User: I have two sequences, a target and a designed binder. What is the target, and where does the binder sit?
Target: MVIIVFAQTYIDVKMNKQELKKKIKDYINFFEALDVKRLLLLGRYYHRDARFKDPFHDVEGAQNIRDVFEKIYNQTSPKIRYVHYGLSEDGVTALLRWDYMFELKSARQVISGATELTFDKDGLIVSQIDYWDPSEVVYEKVPVLRSLVRMVKRKLRS
Starting binder: PSERTKELMRKLKRQLDRMEASEEVSREGVEEAEEIVEEILREIEKEGGGDENFVRNVRELLKKLPNMSNEHALAVLLFIYVVIDSQ

Co-folded model of the target and the binder:
Amino acid sequence: MVIIVFAQTYIDVKMNKQELKKKIKDYINFFEALDVKRLLLLGRYYHRDARFKDPFHDVEGAQNIRDVFEKIYNQTSPKIRYVHYGLSEDGVTALLRWDYMFELKSARQVISGATELTFDKDGLIVSQIDYWDPSEVVYEKVPVLRSLVRMVKRKLRS
Amino acid sequence: PSERTKELMRKLKRQLDRMEASEEVSREGVEEAEEIVEEILREIEKEGGGDENFVRNVRELLKKLPNMSNEHALAVLLFIYVVIDSQ
Repeated sequence: MVIIVFAQTYIDVKMNKQELKKKIKDYINFFEALDVKRLLLLGRYYHRDARFKDPFHDVEGAQNIRDVFEKIYNQTSPKIRYVHYGLSEDGVTALLRWDYMFELKSARQVISGATELTFDKDGLIVSQIDYWDPSEVVYEKVPVLRSLVRMVKRKLRS
Repeated sequence: PSERTKELMRKLKRQLDRMEASEEVSREGVEEAEEIVEEILREIEKEGGGDENFVRNVRELLKKLPNMSNEHALAVLLFIYVVIDSQ
């Protein structure tokens, strides 16, 4: 009797892999659709005291995390695409590989990286660490078109 | 941010705009932009309370620019502008 009750209580407390997988998919769907209009919903995904860290930020608190993303989204038109994710055996941690695209001054910039998320028992993010290398920014201008326009201009003026 | 920092940010933006509009990005243009960024970082340090990791990481990124093509360096400088402006 006591052993059966104890085992059942233990199972009820732990989040299973299906629940964690659902939280990860909810996160992915939200961030892939995120824009300036949806920024006010960002805090629903984070524990009040969550930590966010990347190469340029180390902040605590869901409001401070929202403030970081708000500044970025107001200056750029970012788009993130999640490529792969994996679940840790601890049942609370996920690693997500992503490509991040944003537009600045009519040029497209691309960064590849990864995010480590740690969830509490209620499915809120308590820790997010974004791993990426700022020196790997790829500048995508349209060089073929510029070369073609230059060549056409030369021929028309000669 | 101070009025000095805002002025330097506008100066950096104008320099980057000139580089982006040119047919070819020059090494001289990259070096001018680097110098403006360093001035901004010094002003951030003077204002106090700047994140040590932030300033250090931007300086480490600047050290990599000489080993990049001029077009790649411009992309990194544009990214640096966005990151500083987001602080």

Reply: The target is a bacterial isomerase, perhaps only one domain of it. The binder is an 87-residue helical minibinder. Its site on the target has a greasy centre, with Phe56, Phe102, Leu104, Ile111, Trp132 and Pro134, and a polar rim that includes Lys53, Asp54, His57, Gln75 and Lys105. The structures and the outcomes alike are computed: the effect of each mutation is inferred from how a structure prediction model rates the interface, not measured. Whether any of these designs really binds is unknown.

User: Let's take the starting binder as the template. Leu61 is in its helix 3. What does L61F do?

Reply: It brings a predicted loss, so the template stays. Leu61 packs on the target's Pro134 and Ser135. With Phe61 the model settles on no pose it trusts, so the new contacts can't be read. The larger ring may simply be too bulky here.

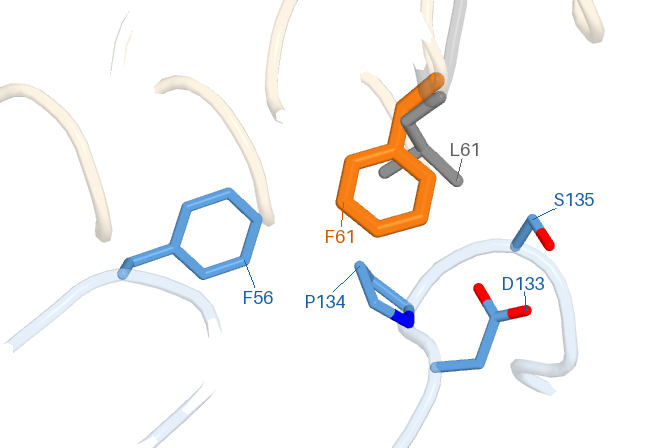
L61F in close-up, with the old side chain in gray, the new one in orange and the target's Phe56, Asp133, Pro134 and Ser135 in blue. In every panel, a dashed line is a polar contact in that particular model; some don't hold up in repeat predictions, and the text doesn't count them.

User: What about E20A+E71P+V82L, with one mutation in helix 1 and two in helix 4?

Reply: The modelled interface deteriorates, and the template is kept. In the template, Glu20 packs on the target's Lys105, hydrogen-bonds to Tyr139 and makes a backbone hydrogen bond to Lys141. Val82 packs on Thr76 and Leu104, while Glu71 only grazes Tyr139. The mutant's pose is too uncertain to compare. Ala20 can't replace the lost charge, and proline tends to disrupt helices, but the three effects can't be separated.

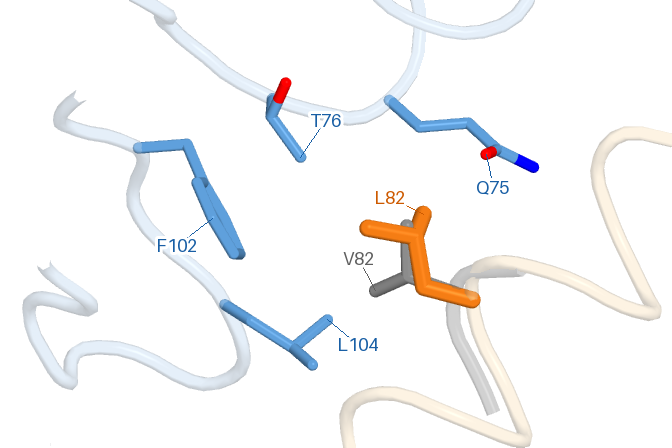
V82L in close-up, with the target's Gln75, Thr76, Phe102 and Leu104.

User: Lys13 in helix 1 lies close to the target's Lys105. Does K13R matter?

Reply: Hardly: the prediction is level with the template, which remains in place. Arg13 is still a positive charge near a positive Lys105, so the mild mismatch probably persists. Elsewhere, the binder's Ser22 gains a backbone hydrogen bond to Arg150, with no visible benefit.

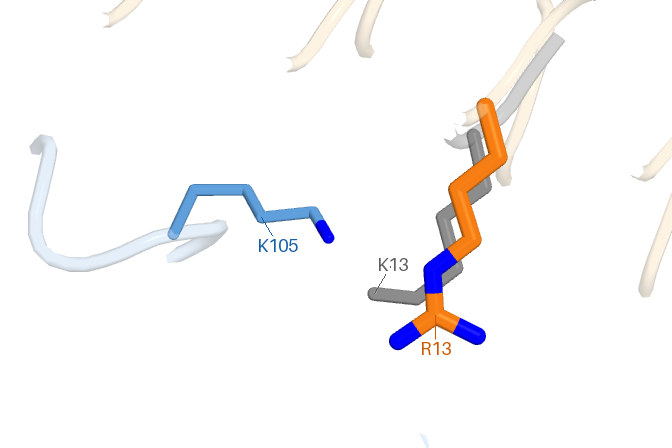
K13R in close-up, beside the target's Lys105.

User: And E23N, in the loop after helix 1?

Reply: No real change is predicted, and the template carries on. Neither Glu23 nor Asn23 holds a steady contact with the target, which probably explains the indifference.

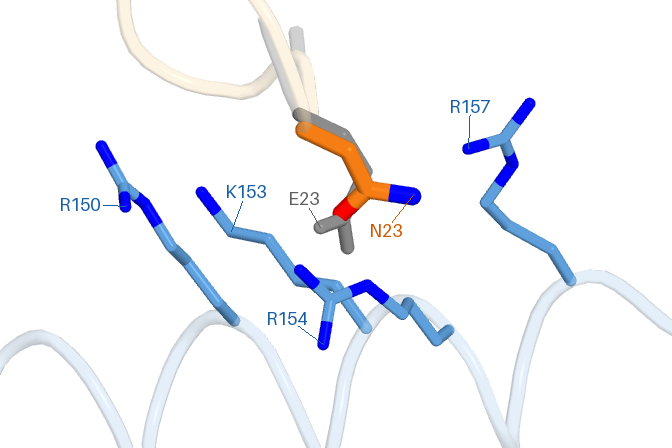
E23N in close-up, with the target's Arg150, Lys153, Arg154 and Arg157.

User: Suppose position 23 takes a tryptophan, along with two mutations in helix 3: E23W+L61W+K64Y.

Reply: This mutant suffers a large predicted loss, and the template stands. Lys64 forms a salt bridge with the target's Asp133, which an uncharged tyrosine can't make, and Leu61 gives up its place on Pro134 and Ser135 to a much bulkier ring. The new pose isn't reliable, so the blame can't be divided among the three.

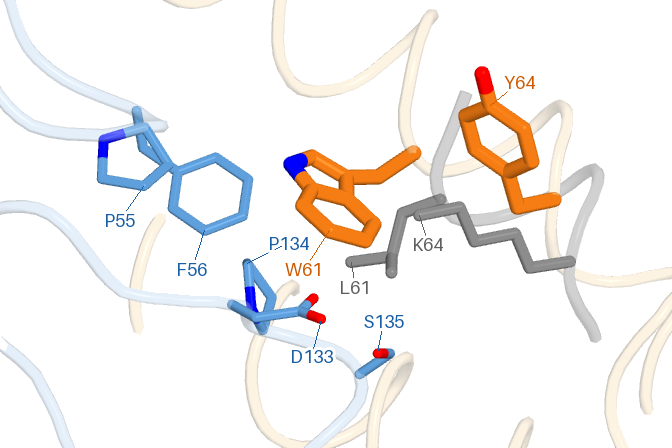
L61W and K64Y in close-up, with the target's Pro55, Phe56, Asp133, Pro134 and Ser135.

User: Next, S22D+V58Y+Q87L: a loop, helix 3 and the C-terminal end.

Reply: The prediction is worse, and the template is unchanged. Before the mutations, Gln87 hydrogen-bonds to the target's His57 and makes a backbone hydrogen bond to Lys71. Val58 packs on Phe56, and Ser22 has no steady contact. Leu87 has no polar group to offer His57, which may contribute, but the mutant's pose is again too doubtful to show what replaces these contacts.

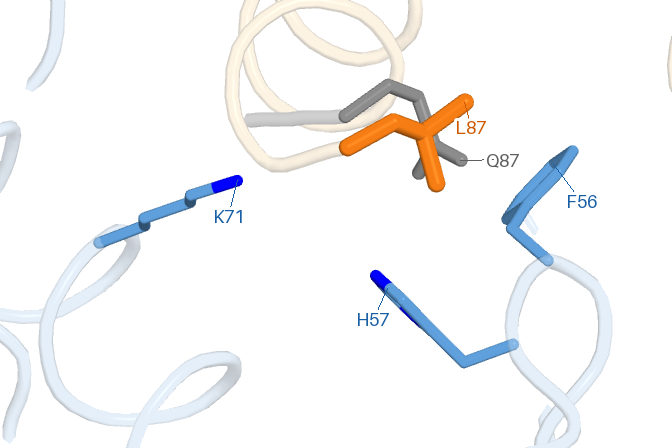
Q87L in close-up, with the target's Phe56, His57 and Lys71.

User: Back to Glu20. What if it keeps its charge but gets shorter, as in E20D?

Reply: The mutant comes out about even, so the template isn't replaced. Asp20 gives up the packing on the target's Lys105 but keeps the hydrogen bond to Tyr139 and gains a salt bridge with Lys141. Keeping the negative charge among these lysines probably balances the loss.

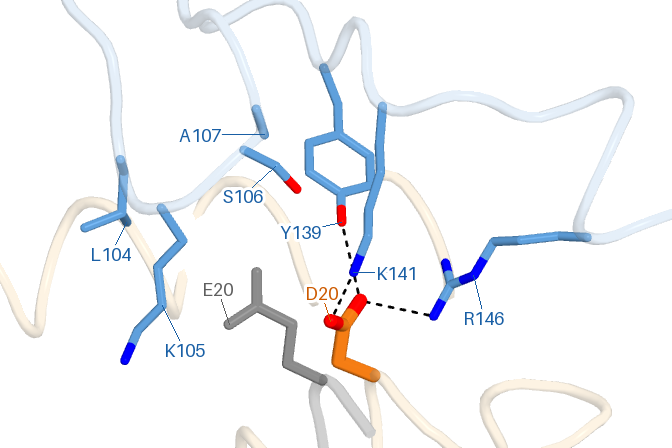
E20D in close-up, with the target's Leu104, Lys105, Ser106, Ala107, Tyr139, Lys141 and Arg146.

User: Val83 is in helix 4, packed on the target's Phe56. What does V83A do?

Reply: It gives a large predicted gain, and V83A becomes the new template. Ala83 still packs on Phe56, but the whole pose shifts. Glu20 now packs on Leu104, and both Glu20 and Ser22 make backbone hydrogen bonds to Lys105. In exchange, Asp17 loses its salt bridge with Lys105. The smaller side chain may let the binder settle differently.

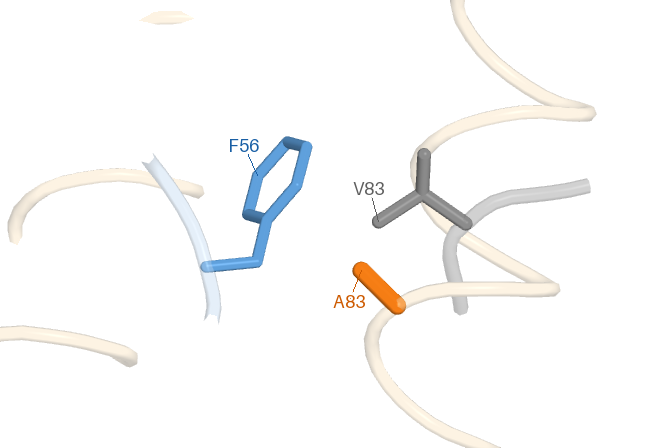
V83A in close-up, against the target's Phe56.

User: On that template, what happens with E71R+V76P+Y81A, all in helix 4?

Reply: The modelled interface deteriorates sharply, and V83A remains the template. Arg71 merely brushes the target's Tyr139, where Glu71 packs on it, and Ala81 loses Tyr81's contact with Gln75. Position 76 touches little either way, though a proline there may strain the helix. Lys64 regains its salt bridge with Asp133, but His72 loses a hydrogen bond to the backbone of Ser135.

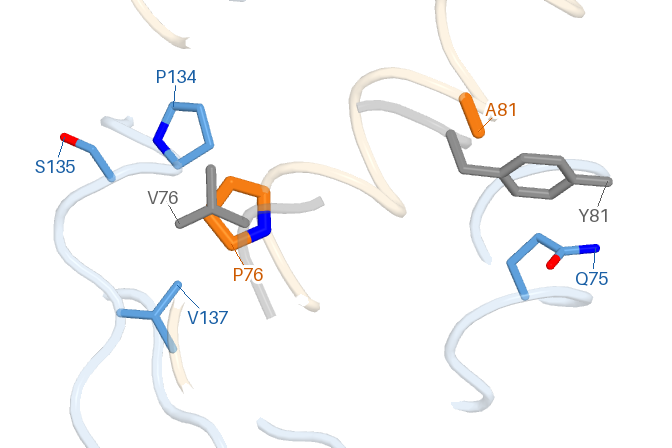
V76P and Y81A in close-up, with the target's Gln75, Pro134, Ser135 and Val137.

User: Could reversing the charge at position 13 help, with K13E?

Reply: The prediction is a loss, and the template holds. Glu13 does gain a salt bridge with the target's Lys105, as opposite charges should. But Ser22 loses its backbone hydrogen bond to Lys105, Val25 its packing there, and Glu20 its packing on Leu104. The new salt bridge seems not to repay those losses.

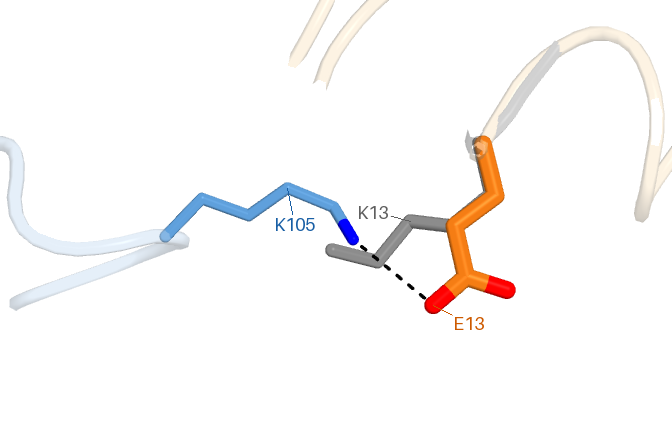
K13E in close-up, with the old binder laid onto the new pose, near the target's Lys105.

User: Then K13A+F54N+L74G, spread over helices 1, 3 and 4?

Reply: A large loss is predicted, and the template stays put. Leu74 packs on the target's Leu104 and Lys105, whereas Gly74, with no side chain, has no steady contact. Asn54 still packs on Phe56, and position 13 matters little in either form. The pose shifts too, costing Glu20 and Ser22 their backbone hydrogen bonds to Lys105. The missing leucine is a plausible contributor, not a proven one.

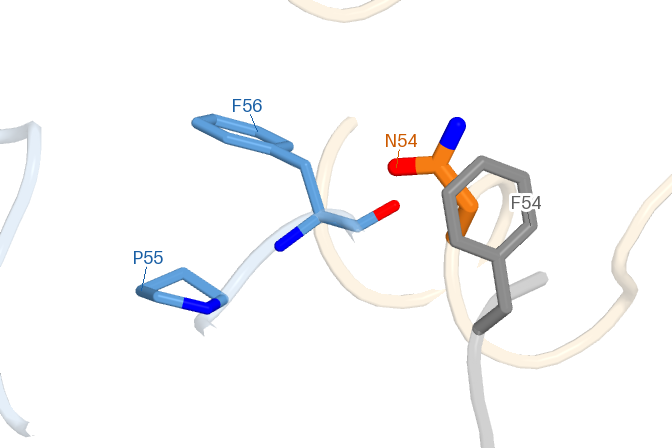
F54N in close-up, with the target's Pro55 and Phe56.

User: Phe79 in helix 4 reaches the greasy centre, packing on the target's Phe102, Ile111, Trp132 and Val137. What about F79L?

Reply: The predicted gain is large, and V83A+F79L is now the template. Leu79 stays on Phe102, Ile111 and Val137, exchanging Trp132 for Pro134. Nearby, Leu78 gains packing on Leu104, and Glu20 gains a hydrogen bond to the backbone of Lys105. A smaller, still greasy side chain probably suits this pocket better.

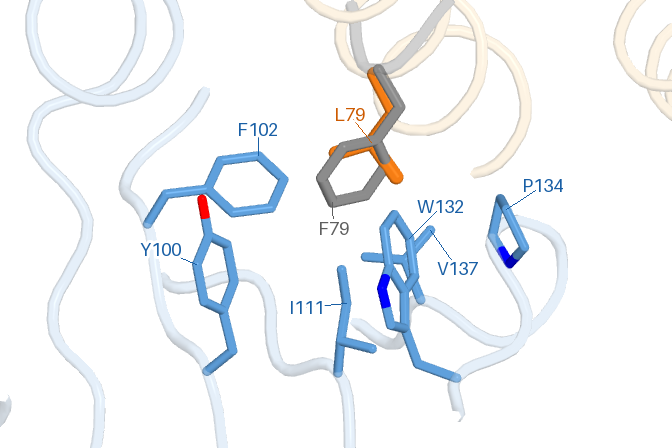
F79L in close-up, with the target's Tyr100, Phe102, Ile111, Trp132, Pro134 and Val137.

User: Now E20Q+V76A+Q87M?

Reply: The mutant falls far behind in the prediction, leaving the template as it was. Gln20 keeps its packing on the target's Leu104 and Lys105 and its backbone hydrogen bond, but loses the charge and the side chain's hydrogen bond to the backbone of Lys105. Met87 loses Gln87's hydrogen bond to the backbone of Phe56, as a nonpolar side chain would. Val76 has little contact to lose. The shares can't be told apart.

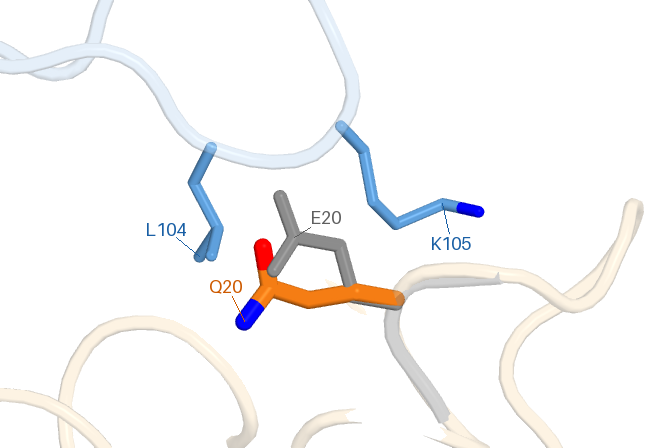
E20Q in close-up, with the target's Leu104 and Lys105.

User: And L61K+L74R+S86T?

Reply: Again the predicted loss is large, and the template is retained. Lys61 keeps Phe56 and Pro134 but drops Ser135. Arg74 holds Leu104 but no longer packs on Lys105, perhaps because the two positive charges repel. Thr86 preserves Ser86's contacts with His57 and Lys71, so it looks the least suspect of the three.

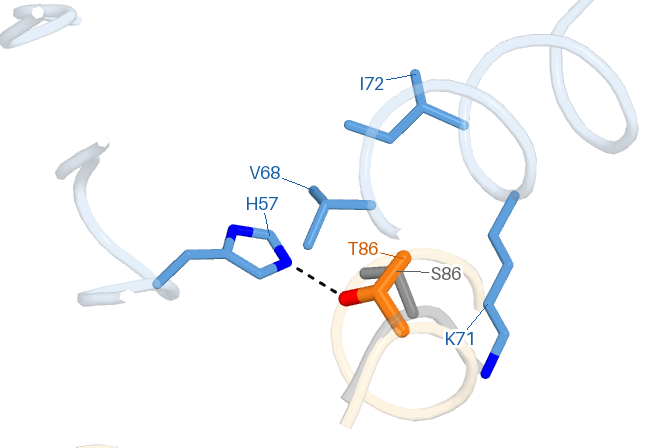
S86T in close-up, with the target's His57, Val68, Lys71 and Ile72.

User: What about N53Y+F54M in helix 3, plus H72R in helix 4?

Reply: The modelled interface improves clearly, and this mutant becomes the template. Asn53 has no steady contact, whereas Tyr53 packs on the target's Lys53, Pro55, Phe56, His57 and Asp58 and hydrogen-bonds to the backbone of Asp54. Met54 still packs on Phe56, and Arg72 keeps His72's hydrogen bonds to the backbone of Ser135 and Val137. The new contacts point to Tyr53, but no mutant tests it alone.

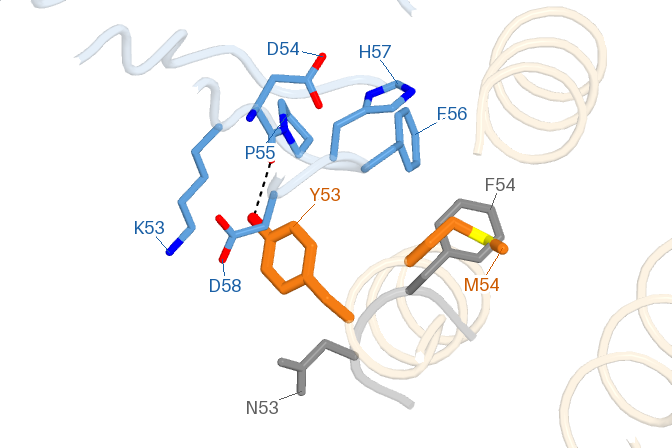
N53Y and F54M in close-up, with the target's Lys53, Asp54, Pro55, Phe56, His57 and Asp58.

User: So which design ends up best?

Reply: The last one, which carries N53Y+F54M+H72R+F79L+V83A. It is predicted to be far better than the starting binder, with a confidently modelled interface.
Final binder: PSERTKELMRKLKRQLDRMEASEEVSREGVEEAEEIVEEILREIEKEGGGDEYMVRNVRELLKKLPNMSNERALAVLLLIYVAIDSQ

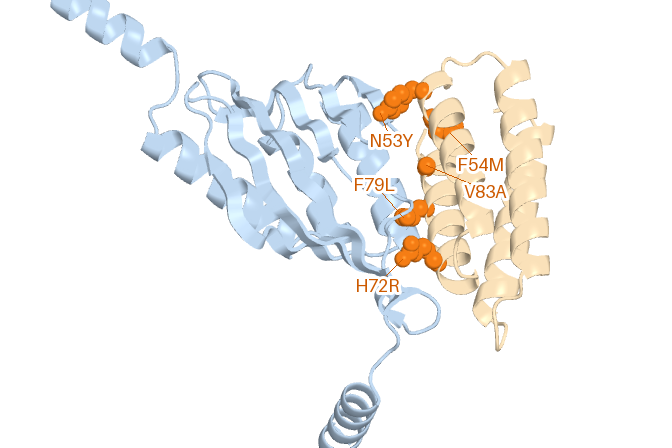
The whole final complex, with the target in pale blue, the binder in pale orange and the side chains that differ from the start as orange spheres.

User: What does this target want from a binder, then?

Reply: The predictions favor a helix 4 that is greasy but not bulky: leucine at 79 against Phe102, Ile111 and Pro134, and alanine at 83 against Phe56. Those two lessons are the firmest, since each mutation is tested alone. Leucine also looks right at 61, where phenylalanine alone does worse and the mutants with tryptophan or lysine lose too. Leucine at 74 is probably worth keeping, though glycine and arginine fail there only in company.

Around the rim, an acid at 20 suits Lys105: aspartate is tolerated, while alanine and glutamine appear only in losing combinations. A tyrosine at 53 seems to add a broad new contact, and glutamine at 87 seems useful for its hydrogen bonding, but neither is isolated. Position 23 accepts asparagine freely.

As for what to avoid, prolines in helix 4 appear only in losing mutants, always alongside other mutations. And a new salt bridge isn't enough by itself: K13E gains one with Lys105 and is still predicted to be worse, so check what the rest of the interface gives up.